Q: The target is a CENP-V/GFA domain-containing protein from Gammaproteobacteria: MKGYCLCGDVSFLLTGDLPAIYQCHCSLCRRVSGSSSNSAIIVPFEQFKWLSGAINNDSGQQGIRSFSTKTGFKSDFCLHCGSPVPNLSADSRHYWVPAGLLEGPMKTQVKAHVYTNSRAEWDTAFIKDDVEKFAEMPSEQEWLALNNTNKG

The starting binder is a nanobody: QVQLQESGGGLVQAGGSLRLSCAKSGRILKNESMGWFRQAPGKEREFVAAISWSDGSTNYADSVKGRFTILRDKGMNTAYLQMNSLEPEDTAVYYCAAWKGPIYMHPIEFFWGQGTQVTVSS

Backbone model:
Amino acid sequence: MKGYCLCGDVSFLLTGDLPAIYQCHCSLCRRVSGSSSNSAIIVPFEQFKWLSGAINNDSGQQGIRSFSTKTGFKSDFCLHCGSPVPNLSADSRHYWVPAGLLEGPMKTQVKAHVYTNSRAEWDTAFIKDDVEKFAEMPSEQEWLALNNTNKG
Amino acid sequence: QVQLQESGGGLVQAGGSLRLSCAKSGRILKNESMGWFRQAPGKEREFVAAISWSDGSTNYADSVKGRFTILRDKGMNTAYLQMNSLEPEDTAVYYCAAWKGPIYMHPIEFFWGQGTQVTVSS
């Protein structure tokens, strides 16, 4: 599975099975995406590989820039086109990957809405769908169960 | 708001042990994780260990696996980092952190302690 930013300068490859997609409705994710939510997958480090733009280009300039809040929320984006791009999770063992960058057929779907108590007032369509909803975040056990629903 | 207070840092000789504590008070986070990060002078803050508050599952950086153990005491509302077989490269300021959700999920916000210095002499 290949992914790339709007301009193509930043690209990456995912191997193996894709985990479930979640959508975060918190105010930070809405502002970063400019939308109702931020849709993402979290993949193990070993299943992710940069193809272009992330580090050490020939000009000596990285194609990715970071913005961080004081509380530690981090947004990485393409320097040229501004698209949000993958970044390492807190444990440095996983990549957070914006789902909208992925190209091709996917064997995954949205399995959770998180931070639904922070949703935009105009974003009501998902409230009645059959996807699991969390006012803030799931527990470890709840999250693991959602990623295993395709097997049971 | 969540308030985190670290203690237990200090000077220790290589091969020695230290135990760090992080007491949590204030607003209780639902479905939280807690962890330890460290920052050596001139370097970026790096992950050390994390524990899920609900089920006790853990994750460790490769550089500390087998030497460090993260523990929780729900009754004392405290996380601990037992550091054994310390090496000079473990010298850093150690920060306790808390966040909502699973250990590996990308948090939208970290709550940080003030940090405690650990110095390992050769």

Where do they meet?

A: The nanobody's CDR3 loop makes most of the contacts, reaching the target's strand residues Ile42, Phe73, His94 and Trp96, helical Trp143, and loops around Thr71, Ala90 and Met137. Numbering runs sequentially along each chain and follows no antibody scheme. All structures and binding outcomes here are computed, with no experiment behind them.

Q: Binder Tyr104 rests against target His94 and hydrogen-bonds to Trp143. What does Y104F do?

A: It is predicted to strengthen binding and becomes the baseline. Phe104 loses that hydrogen bond but keeps both ring contacts. Its backbone now bonds to target Ser89, and that of binder Met105 to target Ala90. The hydroxyl seems dispensable, and removing it may let the loop settle better.

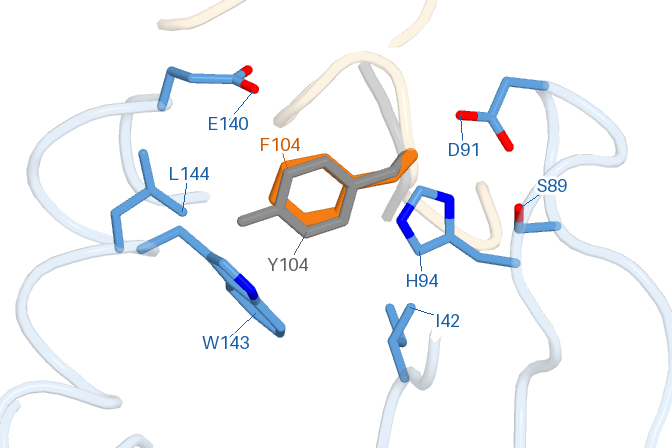
Y104F near target Ser89, His94 and Trp143, with the old side chain gray, the new one orange and target residues blue. In every panel, a dashed line is a polar contact in that particular model; the description keeps to bonds found in a majority of the models.

Q: What about H106F? The histidine hydrogen-bonds to target Asn87 and the Lys74 backbone, and touches Trp96.

A: Predicted affinity is lower, so the baseline stands. Phe106 spreads across target Asn87, Leu88, Ser89, Tyr95 and Trp96, but both hydrogen bonds go, as does binder Phe104's bond to target Ser89. In this setting, the added packing apparently cannot repay those losses.

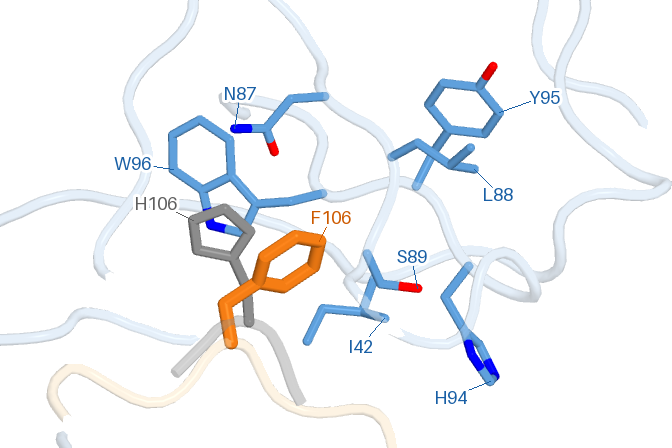
H106F among target Asn87, Leu88, Ser89, Tyr95 and Trp96.

Q: And M105Q/P107F? Binder Met105 contacts target Ile42, Met137 and Trp143, while binder Pro107 lies against target Ala90.

A: This mutant underperforms in silico. Gln105 finds no lasting partner, and Phe107 meets target Phe73 instead. A polar amide probably suits methionine's greasy surroundings poorly, and losing proline may loosen the loop, but the effects cannot be separated.

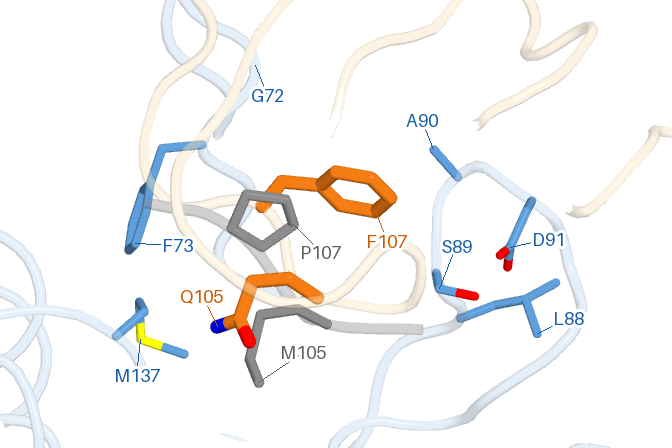
M105Q/P107F with target Phe73, Ala90 and Met137.

Q: Binder Phe110 touches target Gly72 and Ala90 and shares a backbone hydrogen bond with Thr71. How does F110G fare?

A: It is predicted to bind more weakly. Gly110 only grazes target Thr71, and the backbone bond disappears. Glycine could still form that bond, so the ring likely helps hold the chain in position for it.

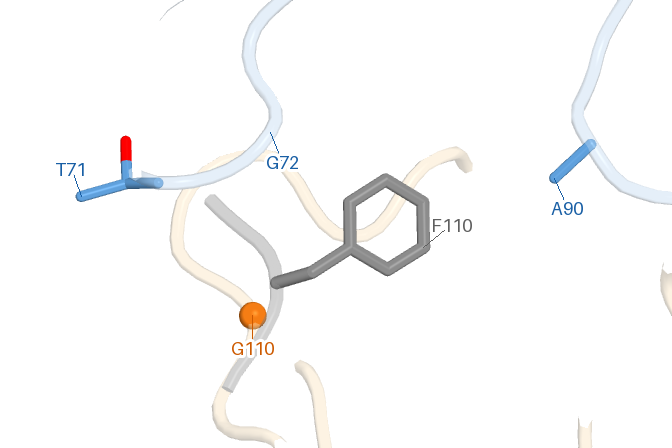
F110G beside target Thr71, Gly72 and Ala90.

Q: What happens with M105L, replacing the methionine that lies against target Ile42, Met137 and Trp143?

A: The substitution is predicted to weaken binding. Leu105 keeps those neighbors but loses the backbone bond to target Ala90, and binder His106 packs less against target Asn87. The shorter, branched side chain may shift the surrounding loop unfavorably.

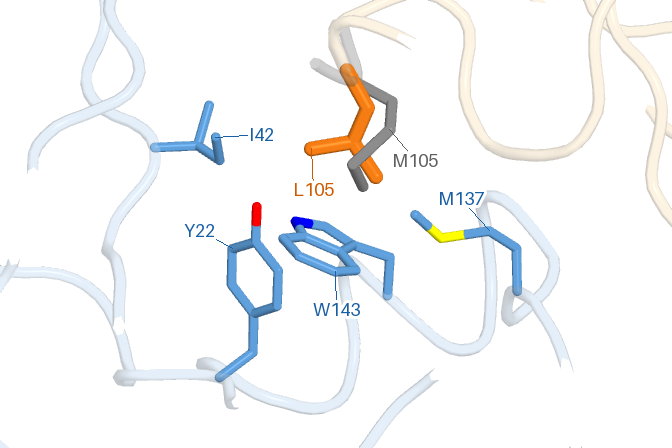
M105L near target Ile42, Met137 and Trp143.

Q: In CDR2, Ser54 only brushes target Glu140. What does S54T do?

A: Predicted affinity is essentially unchanged, and serine stays. Thr54 makes just glancing contact with target Ser139 and Glu140, so the added methyl group probably has little to press against.

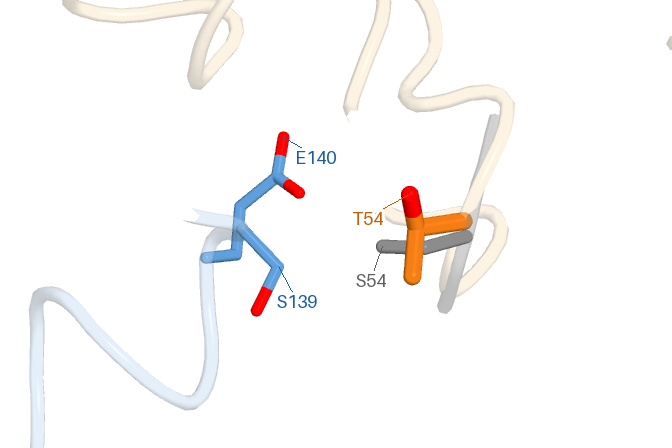
S54T beside target Ser139 and Glu140.

Q: Binder Lys100 forms a salt bridge with target Glu136 and touches Met137. What about K100V?

A: It performs about the same in silico and is not carried forward. Valine retains only the contact with target Met137. The salt bridge apparently adds little, as often happens when water competes for the charges.

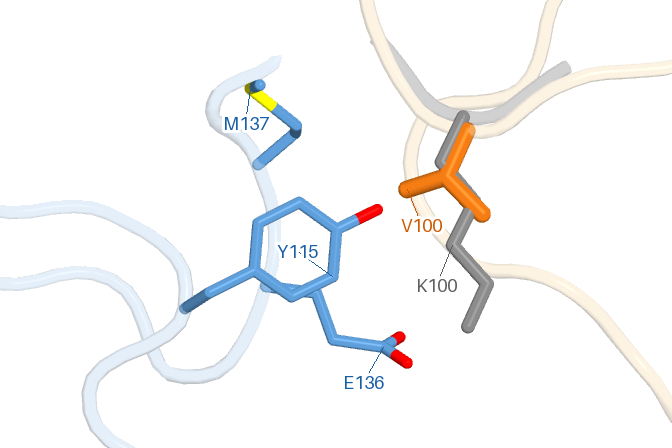
K100V with target Tyr115, Glu136 and Met137.

Q: How does M105L/H106F fare? The methionine contacts target Ile42, Ala90, Met137 and Trp143, and the histidine target Lys74, Asn87 and Trp96.

A: The pair is predicted to bind more tightly and becomes the baseline, although each substitution underperforms alone. Leu105 keeps target Met137 and Trp143 but gives up Ile42. Phe106 now reaches target Ile42 and His94, besides Asn87, Leu88, Ser89, Tyr95 and Trp96. Binder Asn59 and Tyr60 also gain hydrogen bonds to target Arg93. Leucine plausibly leaves room for the ring to seat more fully, so the value of each residue depends on its neighbor.

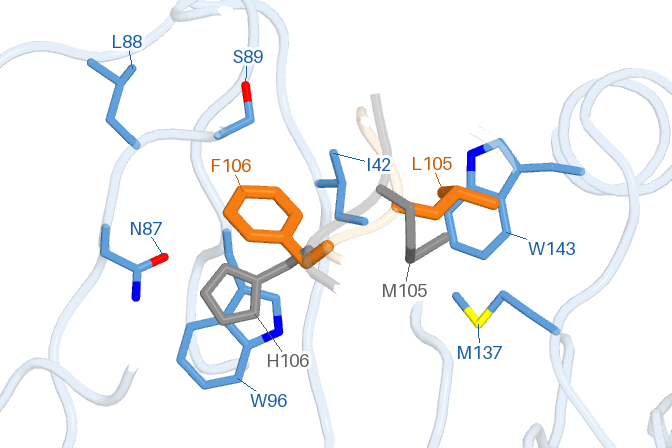
M105L/H106F among target Ile42, Asn87, Trp96, Met137 and Trp143.

Q: Binder Phe110 now lies along target Thr71 and Gly72. What does F110Y do?

A: Predicted affinity falls. Tyr110 keeps the backbone bond and the contact with target Gly72 but packs less against Thr71, and binder Ile103 leaves target Ala90 and Asp91. The hydroxyl gains no bond to the target and may nudge the loop aside.

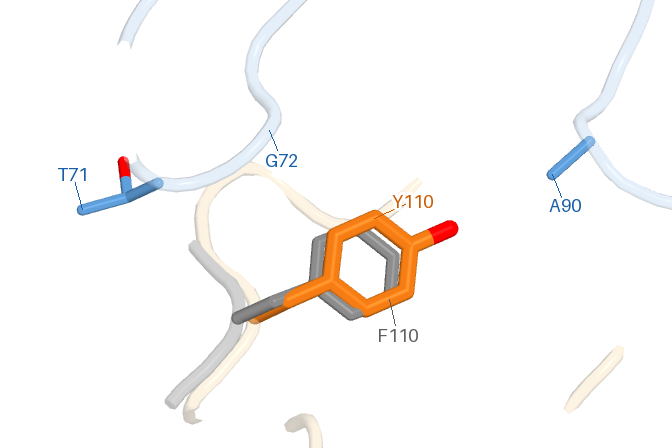
F110Y beside target Thr71, Gly72 and Ala90.

Q: And L105I/I108P? Binder Leu105 touches target Met137 and Trp143, while binder Ile108 sits among target Cys26, Phe73 and Tyr115.

A: This mutant underperforms the baseline in silico. Ile105 keeps both target partners and adds Tyr22, but Pro108 trades its whole patch for target Leu28. Binder Asn59 and Tyr60 lose their hydrogen bonds too. Proline's constrained backbone is a plausible cause, though it is not isolated here.

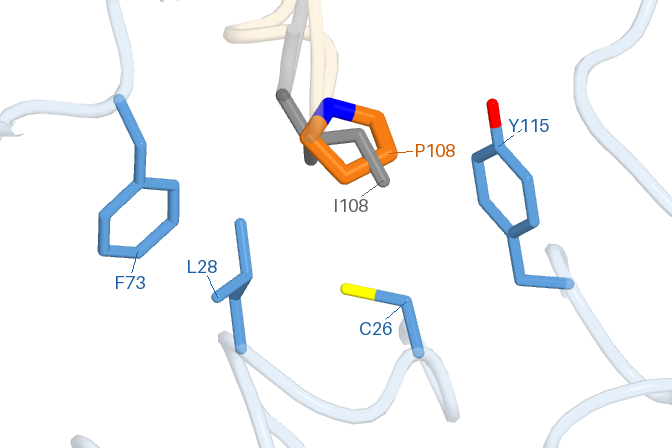
I108P with target Cys26, Leu28, Phe73 and Tyr115.

Q: What about N31W/D55S? Asn31 in CDR1 bonds to the backbone of target Met137 and touches Ser139, while Asp55 in CDR2 skims target Gln141.

A: Predicted affinity is far lower, and the binder shifts on the target. Trp31 has no stable contact, Ser55 bonds to target Glu140, and binder Phe106 loses target Ile42. Replacing a small hydrogen-bonding residue with a bulky ring may dislodge this edge, though either substitution could contribute.

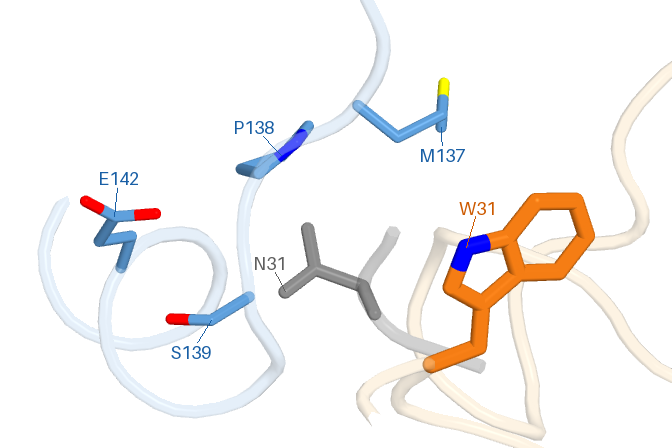
N31W near target Met137, Pro138 and Ser139.

Q: D55G/P102F changes that same aspartate and a CDR3 proline resting on target Glu140. What follows?

A: Together they are predicted to weaken binding. Gly55 has no steady partner, while Phe102 keeps target Glu140 and adds Trp143. Binder Asn59 and Tyr60 lose their bonds to target Arg93, so the local gain may come at the expense of fit elsewhere.

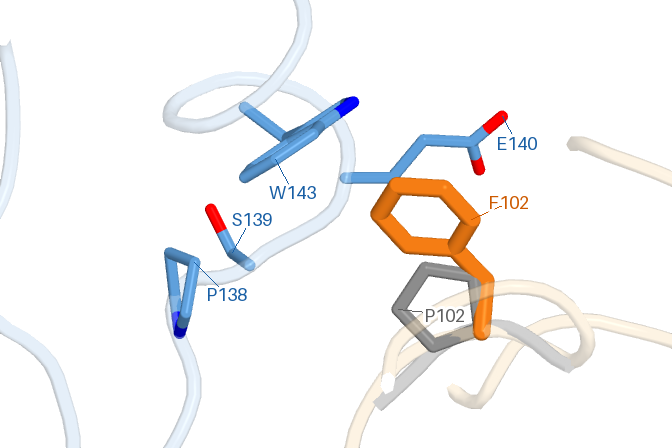
P102F beside target Glu140 and Trp143.

Q: How does S57G/I108L do? Binder Ser57 grazes target Glu140, and binder Ile108 contacts target Cys26, Phe73 and Tyr115.

A: It is predicted to bind much more weakly. Gly57 loses touch, yet Leu108 keeps the patch and adds target Leu28. Binder Ile103 comes off target Ala90 and Asp91, but the contacts do not explain so large a drop.

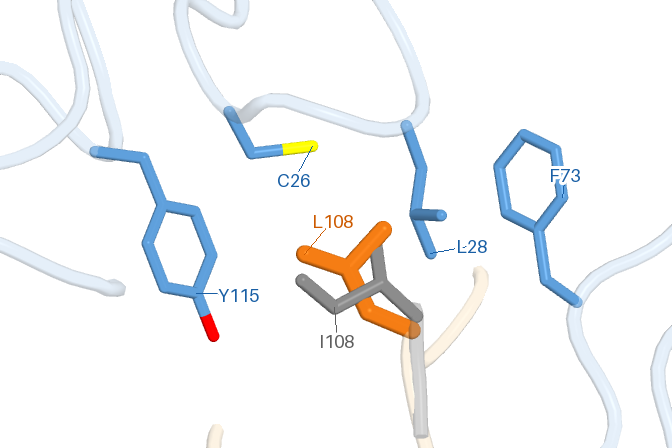
I108L among target Cys26, Leu28, Phe73 and Tyr115.

Q: And D55A/I103Y? The aspartate lightly touches target Gln141, and the isoleucine leans on target Ala90 and Asp91.

A: Predicted affinity is lower. Ala55 merely brushes target Glu140, and Tyr103 keeps only target Asp91. Binder Phe106 loses target Tyr95, and binder Ile108 loses target Phe73. The larger ring may disturb CDR3 packing, although its share is uncertain.

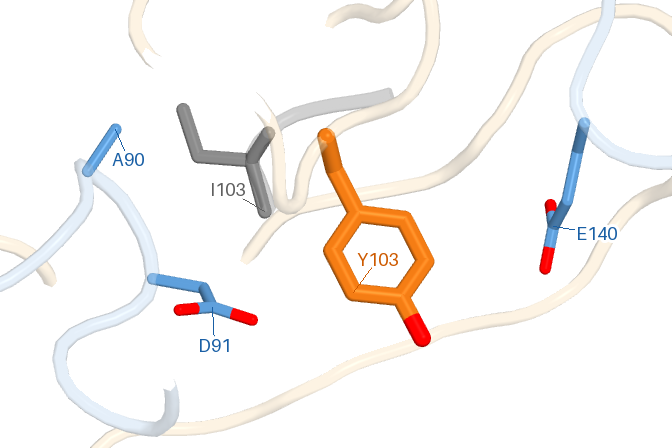
I103Y near target Ala90, Asp91 and Glu140.

Q: What does I108Q do on its own, where isoleucine meets target Cys26, Phe73 and Tyr115?

A: It underperforms in silico. Gln108 still reaches target Cys26 and Phe73 but loses Tyr115. This largely nonpolar patch probably offers an amide little compensation for shedding water.

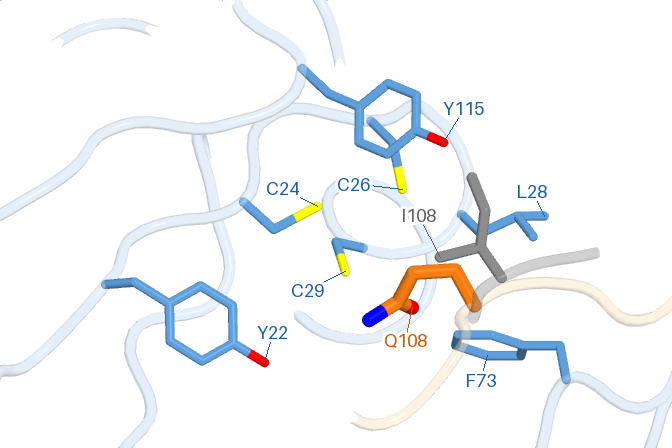
I108Q with target Cys26, Phe73 and Tyr115.

Q: And K100L/I108A, replacing the lysine paired with target Glu136 and the isoleucine in that same patch?

A: The mutant is predicted to bind more weakly. Leu100 contacts target Tyr115, Glu136 and Met137, while Ala108 retains only target Tyr115. Since K100V loses the salt bridge with little effect, alanine's short reach is the likelier cause.

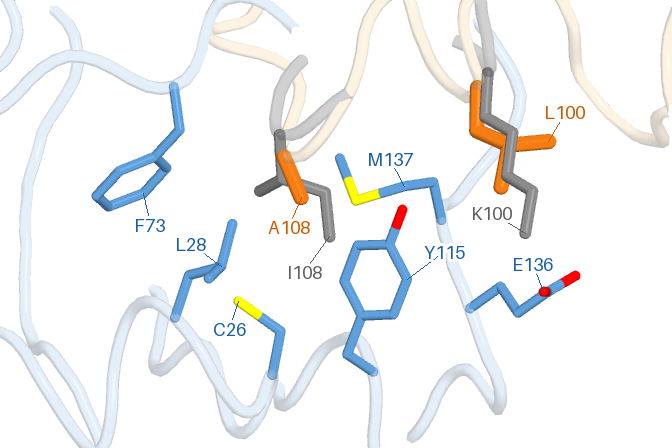
K100L/I108A with target Cys26, Phe73, Tyr115, Glu136 and Met137.

Q: Which design comes out best overall?

A: Y104F/M105L/H106F, which far outperforms the starting nanobody in silico, with moderate confidence in its modelled interface. Its sequence is: QVQLQESGGGLVQAGGSLRLSCAKSGRILKNESMGWFRQAPGKEREFVAAISWSDGSTNYADSVKGRFTILRDKGMNTAYLQMNSLEPEDTAVYYCAAWKGPIFLFPIEFFWGQGTQVTVSS

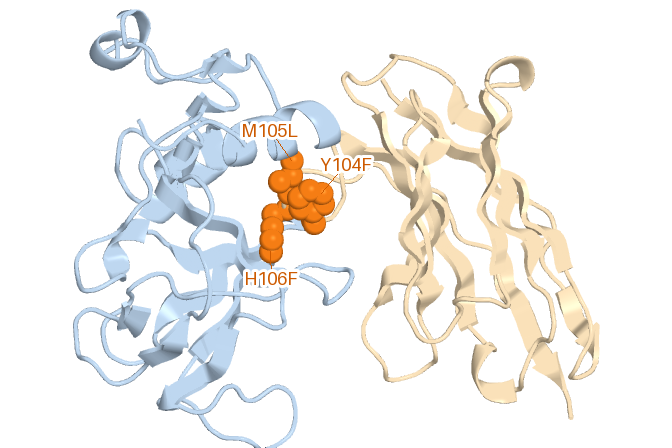
The whole final complex, with the target pale blue, the binder pale orange and the side chains of Y104F/M105L/H106F as orange spheres.

Q: So what does this target want from a binder?

A: The predictions favor a hydrophobic CDR3 of closely matched shape. Binder Phe104 lies against target His94 and Trp143, binder Leu105 against target Met137 and Trp143, and binder Phe106 across the target surface around Ile42 and Trp96. Leu105 and Phe106 are favored only as a pair. Binder position 108 appears to suit isoleucine, facing target Cys26, Phe73 and Tyr115, and position 110 prefers phenylalanine to glycine or tyrosine.

Around that core, the favored design keeps polar links from binder Asn31 to the target Met137 backbone, and from binder Asn59, Tyr60 and Asp62 to target Arg93. Binder positions 54 and 100 tolerate threonine and valine respectively, without gain.

The predictions disfavor glutamine at binder position 108. Less certainly, because the evidence comes from double mutants, they also argue against other replacements there, a polar residue at 105, and bulky rings at 31, 102, 103 or 107. Extra local contact seems to help only when the rest of the interface stays seated.